# Designing a minibinder against TnpV

The binder covers a patch of the transposon-encoded protein TnpV from Eubacterium where nonpolar helical side chains, a glycine-rich turn and a loop near the chain's end come together. All structures and binding outcomes here are computed rather than measured.

Target sequence: MEKEKKTILEEIAPELQYVQNGDYRIPNIIDSSSKKVKKLNHWGHQYAEYFRGILKGGPYDFALMEGVLNQRCYEVGERAEEMYQSIYRRMCQEEKIEEIKKTDYRRAVALLEKIQSEATEVVLQEVVYDNDLDWLPEA

Starting binder, 74 residues: MRAFEEAETEEEKLAAIREGADVLWRIIRSGDEEALRQAIERIERVAKGQSPPVRRALNLLVKLAERKLARLSQ

A model of the two together, with the target as the first chain:
């Protein structure tokens, strides 16, 4: 299960993610005031990788040195989770999932997978892949 | 952006964008307003017709440059 179902694995085996996060997937934050480093949810990690994947080097290092990157990733991650849960609940109500579960369980599972996929895509596009830079100090 | 023009895959284009981000950062640190305007114009031209992930990445570069340009123009 852990080998190829990474989304489910990430939810089922959080201790594997803690070991991965203990290896600082958010790169090498050498910050003597690390008491304020916040643990990122998976959306926050995705934003961190998005930002790093495009602006690796100068801008990324600058955000790390200014001590603002972790907080930004955390805020994006929390906003993304809130939007995801809102979309997921609304779509489940619209599809009447609780009723379908009673009459056609396989169809309910397929609809839930579709809902999760569609909600994820909306959140990635609307919240995680965010080009706003107002949070970044001026260099 | 020469490496971007030679790139054929989306991953190659994104790698070229990362190299372009380093060049852009140097221009931003230099404060060369004309170089920034030219970089923005070129990036926006290249972004036309690109796939959504590539366009988004290029638009992030534009936003970074526009931020500096706005400060220099004030």

The binder touches this patch with Arg18 and Trp25 from helix 2, and Arg56, Ala57, Leu60, Lys63, Leu64, Arg67 and Arg71 from helix 4. Each candidate is made from, and compared with, the best design so far, called the parent. Residues belong to the binder unless marked as the target's.

## 1. Arg56Gln + Ala57Pro

A colleague thinks Arg56Gln + Ala57Pro binds more poorly than the parent. Does it?

Prediction: Yes, far more poorly. In the parent, Arg56 lies against target Tyr50 and Tyr129 and hydrogen-bonds to target Gln125, while Ala57 touches target Ile54. The candidate cannot be placed reliably. Glutamine may lack arginine's reach, and proline may distort helix 4.

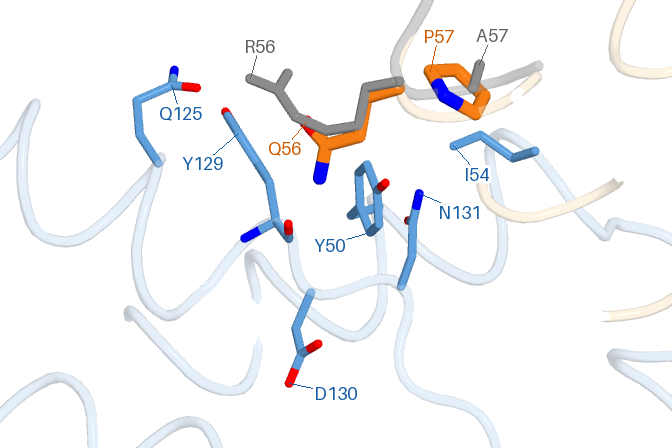
Arg56Gln + Ala57Pro overlaid on the parent's pose, with old side chains gray, new ones orange and target residues, including Tyr50, Ile54, Gln125 and Tyr129, blue. Each close-up shows one of several predicted models, with close polar atoms joined by dashes; the text goes by what most predictions agree on, which may be fewer bonds.

## 2. Arg18Glu + Leu64Tyr

Should I worry that Arg18Glu + Leu64Tyr harms binding?

Prediction: Yes, binding is expected to worsen. Glu18 trades arginine's contacts with target Gly53 and Ile54 for a salt bridge to target Lys56. Tyr64 keeps leucine's partners and adds target Leu136. Meanwhile, Trp25 leaves target Phe62 and Ala139 for the glycine-rich turn, a shift that may outweigh the gains.

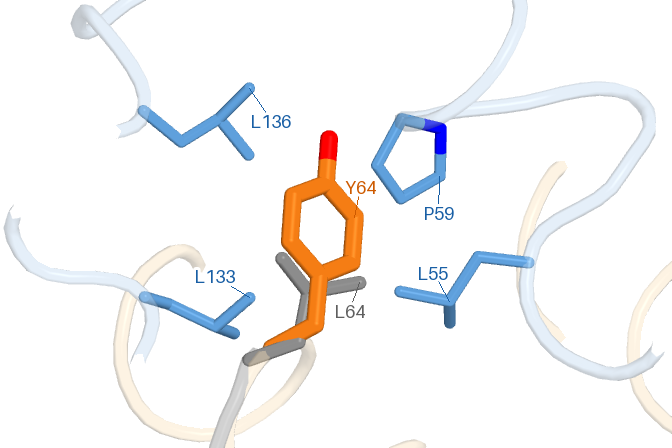
Leu64Tyr beside target Leu55, Pro59, Leu133 and Leu136.

## 3. Ala21His + Ala57Met + Arg71Lys

Imagine the parent with Ala21His + Ala57Met + Arg71Lys. How does its affinity compare?

Prediction: Much lower. Both alanines sit near target Ile54, and Arg71 forms a salt bridge with target Glu138. No dependable complex emerges, perhaps because larger side chains crowd the alanine sites.

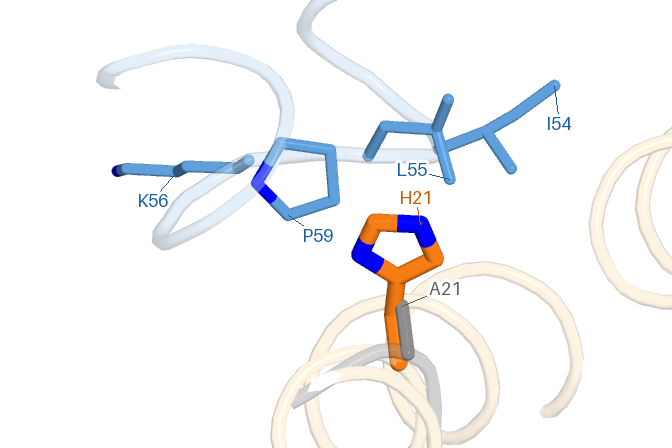
Ala21His overlaid on the parent's pose, near target Ile54, Leu55, Lys56 and Pro59.

## 4. Phe4Leu + Asn59Leu + Leu60Phe

Is Phe4Leu + Asn59Leu + Leu60Phe an upgrade for binding?

Prediction: No, a large downgrade. Position 4, in helix 1, has no lasting target contact, and position 59 still only grazes target Asn131. Phe60 keeps leucine's partners and adds target Tyr50 and Phe51, while Arg18 loses target Ile54. These contacts do not readily explain the drop.

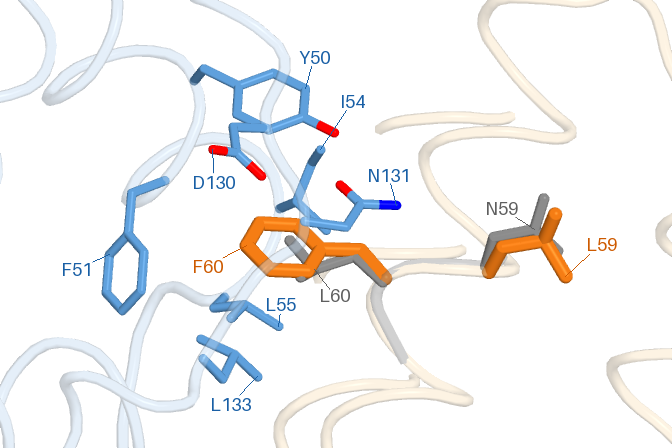
Asn59Leu + Leu60Phe with target Tyr50, Phe51, Ile54, Leu55, Asn131 and Leu133.

## 5. Leu60Arg + Lys63Met

Is binding impaired by Leu60Arg + Lys63Met?

Prediction: Yes, severely. Leu60 nestles among target Ile54, Leu55, Asn131 and Leu133, the last of which Lys63 also touches. The candidate's placement is uncertain; burying a charge in this mostly nonpolar site is a plausible cause.

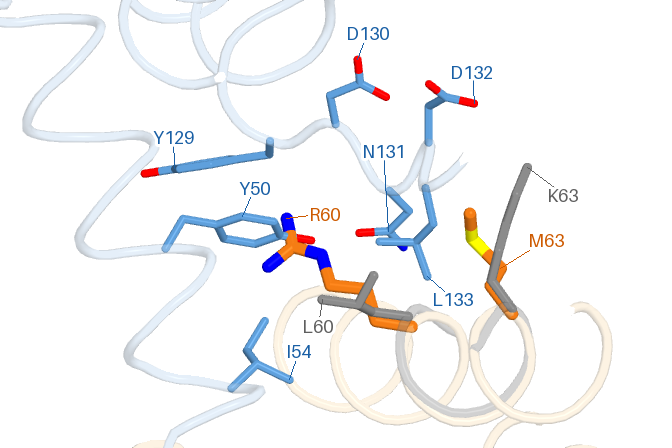
Leu60Arg + Lys63Met overlaid on the parent's pose, near target Tyr50, Ile54, Asn131 and Leu133.

## 6. Arg18Asn + Asn59Asp + Ala70Arg

A colleague expects Arg18Asn + Asn59Asp + Ala70Arg to weaken binding. Do you agree?

Prediction: No, it binds more strongly and becomes the parent. Asn18 replaces arginine's contacts with hydrogen bonds to the backbone of target Ile54 and Lys56. Asp59 hydrogen-bonds to target Asn131, which asparagine only brushes, and Arg70 makes no lasting contact. The new bonds may outweigh the contacts Lys63 and Arg67 lose with target Leu133, but no single edit can be credited.

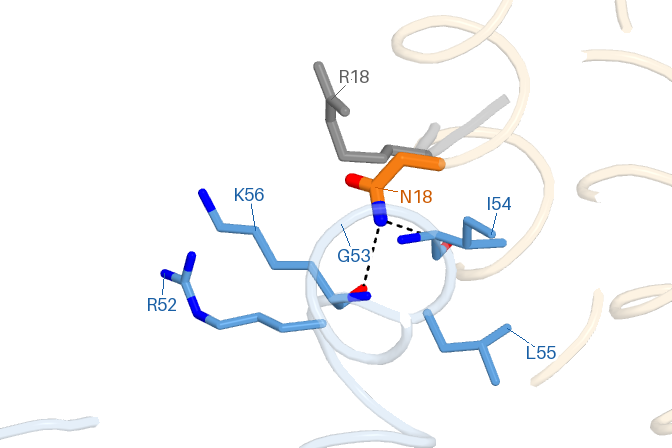
Arg18Asn beside target Gly53, Ile54, Leu55 and Lys56.

## 7. Ala57Ile + Leu60Gln

Is there reason to fear for binding with Ala57Ile + Leu60Gln?

Prediction: Yes, it worsens sharply. Ala57 and Leu60 both rest on target Ile54 in the parent, but the candidate has no convincing bound arrangement. Isoleucine may be too bulky at 57, and glutamine too polar at 60.

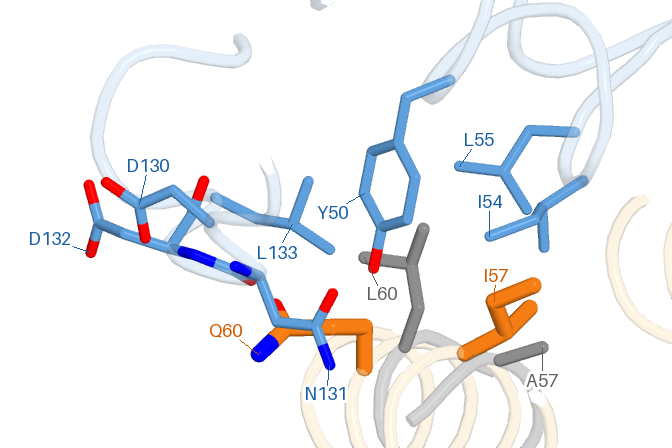
Ala57Ile + Leu60Gln overlaid on the parent's pose, near target Ile54, Leu55, Asn131 and Leu133.

## 8. Asp22Gly + Ala57Ile + Leu60Val

Suppose the parent gains Asp22Gly + Ala57Ile + Leu60Val. What happens to affinity?

Prediction: It falls steeply, leaving no trustworthy complex. Asp22 only skims target Gly57 and Gly58, but glycine may loosen helix 2. Isoleucine may again crowd target Ile54, and valine may underfill leucine's site.

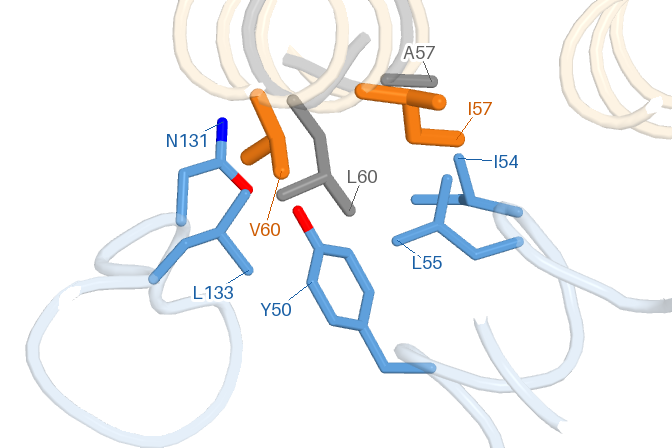
Ala57Ile + Leu60Val overlaid on the parent's pose, near target Ile54, Leu55, Asn131 and Leu133.

## 9. Leu14Met + Asn18Gln

Does Leu14Met + Asn18Gln improve on the parent?

Prediction: Yes, it is an upgrade, and both edits carry forward. Gln18 exchanges asparagine's hydrogen bonds for one to the backbone of target Gly53, and rests against target Gly53 and Ile54. Met14, also in helix 2, just reaches target Ile54, whereas leucine has no lasting contact. The longer reach of either side chain may help.

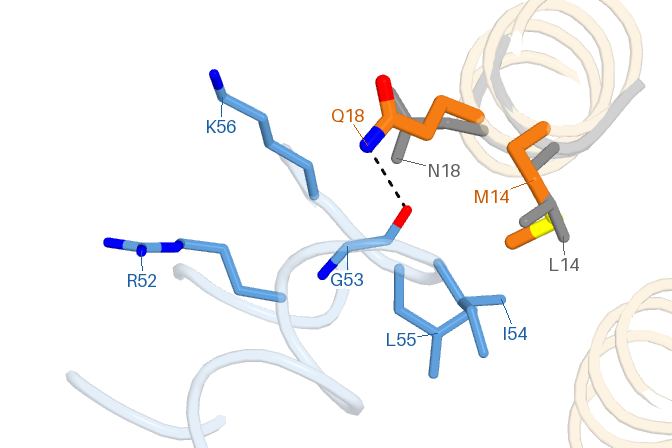
Leu14Met + Asn18Gln beside target Gly53, Ile54 and Lys56.

## 10. Ala57Tyr + Lys63Phe + Arg71His

Does Ala57Tyr + Lys63Phe + Arg71His impair binding?

Prediction: Yes, greatly. The parent's residues touch target Ile54, Asn131 and Glu138, respectively, while the candidate finds no reliable fit. Tyrosine may overfill alanine's space, although the other edits, which remove positive charges, could contribute.

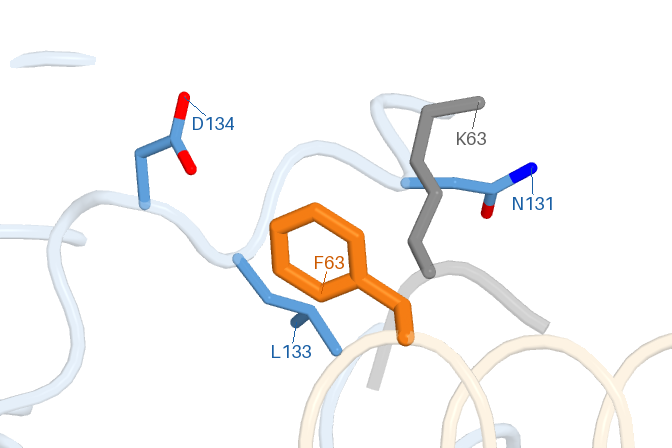
Lys63Phe near target Asn131, Leu133 and Asp134.

## 11. Asp22Val

Is it true, as a colleague suggests, that Asp22Val binds more poorly than the parent?

Prediction: No, it binds more strongly and becomes the parent. Asp22 has no lasting contact at this stage, whereas Val22 settles against target Gly57. Gln18 also moves from target Gly53 and Ile54 to hydrogen-bond with the backbone of target Lys56. Glycine leaves its backbone exposed, and a compact nonpolar side chain probably covers it better than a charged one.

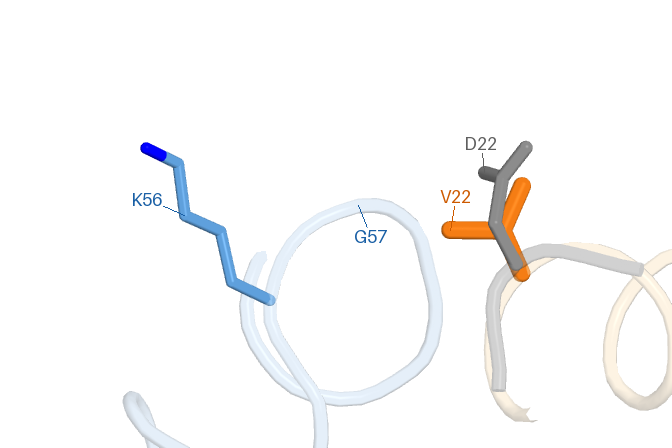
Asp22Val beside target Lys56 and Gly57.

## 12. Met14Trp + Leu64Phe

Should I be concerned about binding with Met14Trp + Leu64Phe?

Prediction: Yes, it becomes much weaker. Met14 grazes target Ile54, and Leu64 fits against target Pro59 and Leu133. The candidate cannot be positioned with confidence, suggesting that one or both rings are too large.

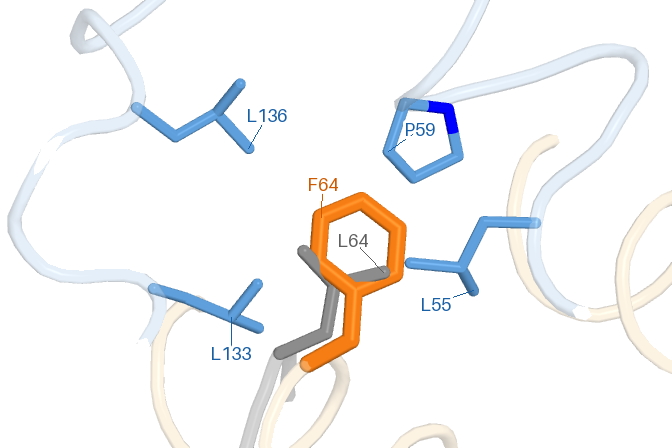
Leu64Phe near target Leu55, Pro59, Leu133 and Leu136.

## 13. Arg56Met + Asp59Asn + Arg67Glu

Picture a candidate differing only by Arg56Met + Asp59Asn + Arg67Glu. How does its affinity compare?

Prediction: Far lower, with no clear binding mode. In the parent, Arg67 hydrogen-bonds to the backbone of target Leu133, Leu136 and Pro137, and glutamate cannot donate such bonds. Methionine cannot replace Arg56's bond to target Gln125, and Asp59's bond to target Asn131 may suffer too.

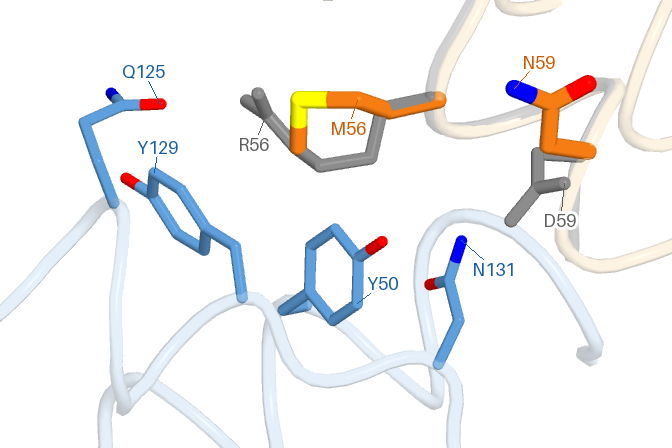
Arg56Met + Asp59Asn overlaid on the parent's pose, near target Tyr50, Gln125, Tyr129 and Asn131.

## 14. Leu60Ile

Is Leu60Ile a step up for binding?

Prediction: No, a step down. Isoleucine touches the same target residues as leucine, but Arg67 loses its hydrogen bond to the backbone of target Leu133. Branching closer to the helix may subtly alter the fit, suggesting that shape matters here as well as hydrophobicity.

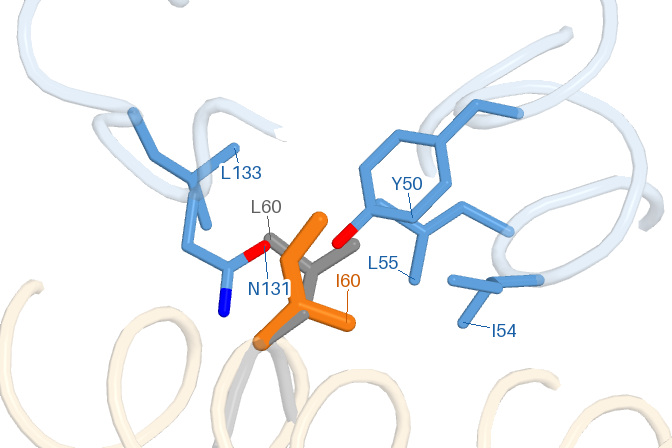
Leu60Ile among target Tyr50, Ile54, Leu55, Asn131 and Leu133.

## 15. Arg56Gln + Arg67Asp

Does binding suffer with Arg56Gln + Arg67Asp?

Prediction: Yes, heavily, and no credible complex results. Glutamine probably covers target Tyr50 and Tyr129 less well than arginine, and aspartate may repel the target backbone oxygens that Arg67 engages.

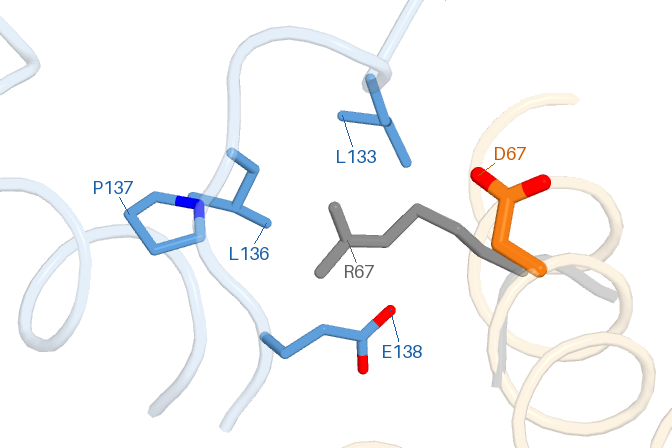
Arg67Asp overlaid on the parent's pose, near target Leu133, Leu136, Pro137 and Glu138.

## 16. Arg56Ile + Arg67Tyr + Lys68Arg

A colleague suspects Arg56Ile + Arg67Tyr + Lys68Arg binds less well. What is your opinion?

Prediction: It binds far less well, with its position unresolved. Lys68 only brushes target Glu138 and Ala139, so losing the side-chain hydrogen bonds of Arg56 and Arg67 seems the likelier cause.

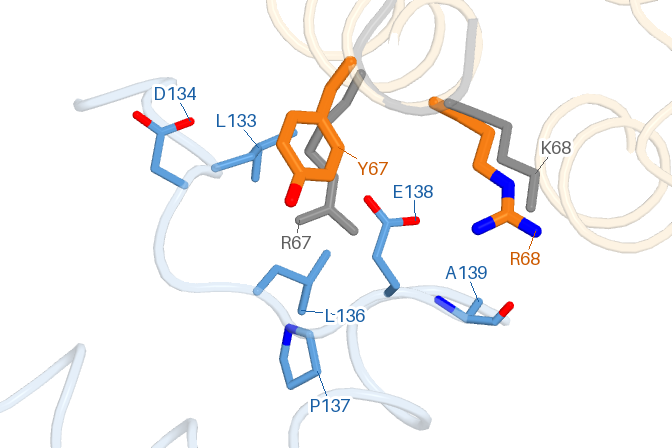
Arg67Tyr + Lys68Arg overlaid on the parent's pose, near target Leu133, Leu136, Pro137, Glu138 and Ala139.

## 17. Asp59Glu + Leu60Ser

I worry that Asp59Glu + Leu60Ser might hurt binding. Should I?

Prediction: Yes, a large loss is expected, and no reliable pose is found. Serine is probably too small and polar to span target Ile54, Leu55 and Leu133 as leucine does. Glutamate may overshoot aspartate's partner, target Asn131.

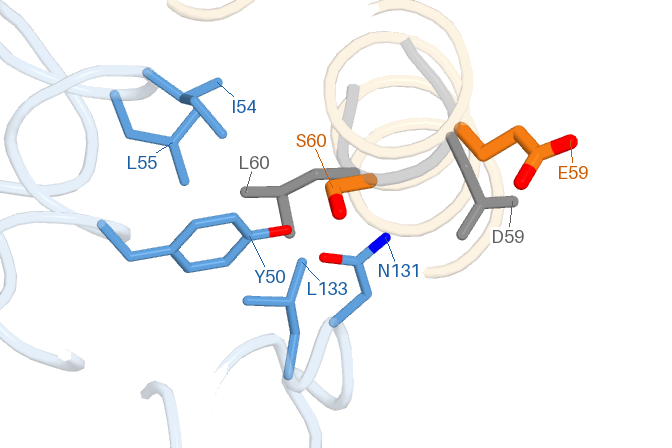
Asp59Glu + Leu60Ser overlaid on the parent's pose, near target Ile54, Leu55, Asn131 and Leu133.

## The resulting design

Candidate 11 is the best overall and is predicted to bind far better than the start. It carries Leu14Met + Arg18Gln + Asp22Val + Asn59Asp + Ala70Arg.

Final sequence: MRAFEEAETEEEKMAAIQEGAVVLWRIIRSGDEEALRQAIERIERVAKGQSPPVRRALDLLVKLAERKLRRLSQ

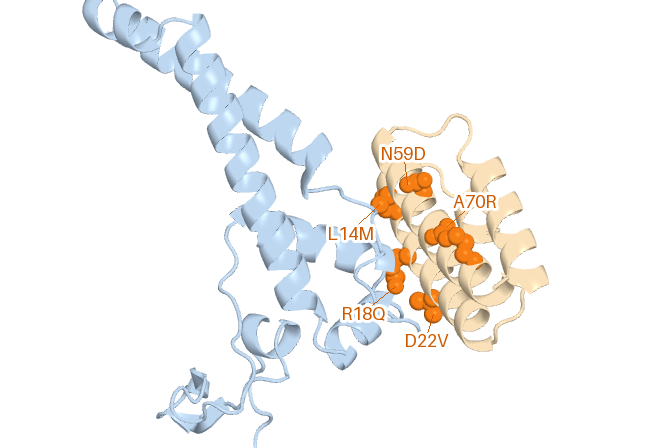
The final complex, with the target pale blue, the binder pale orange and side chains that differ from the start as orange spheres.

## What this target wants

The predictions favor a closely fitted nonpolar center: Leu60 among target Ile54, Leu55 and Leu133, Leu64 and Trp25 against target Pro59, and small alanines at 21 and 57. Around it, they favor Arg56 on the target's tyrosines and Arg67 donating hydrogen bonds to its loop backbone, with Arg71 beside target Glu138.

At the rim, they favor compact, nonpolar Val22 against target Gly57, the only gain traced to a single edit. A neutral amide at 18 and aspartate at 59 supply hydrogen bonds, though each arrives alongside other edits.

The predictions argue against replacing Leu60, even with isoleucine. On the less direct evidence of combined edits, they also disfavor proline at 57, extra bulk at 21, 57 or 64, and giving up arginine at 56 or 67.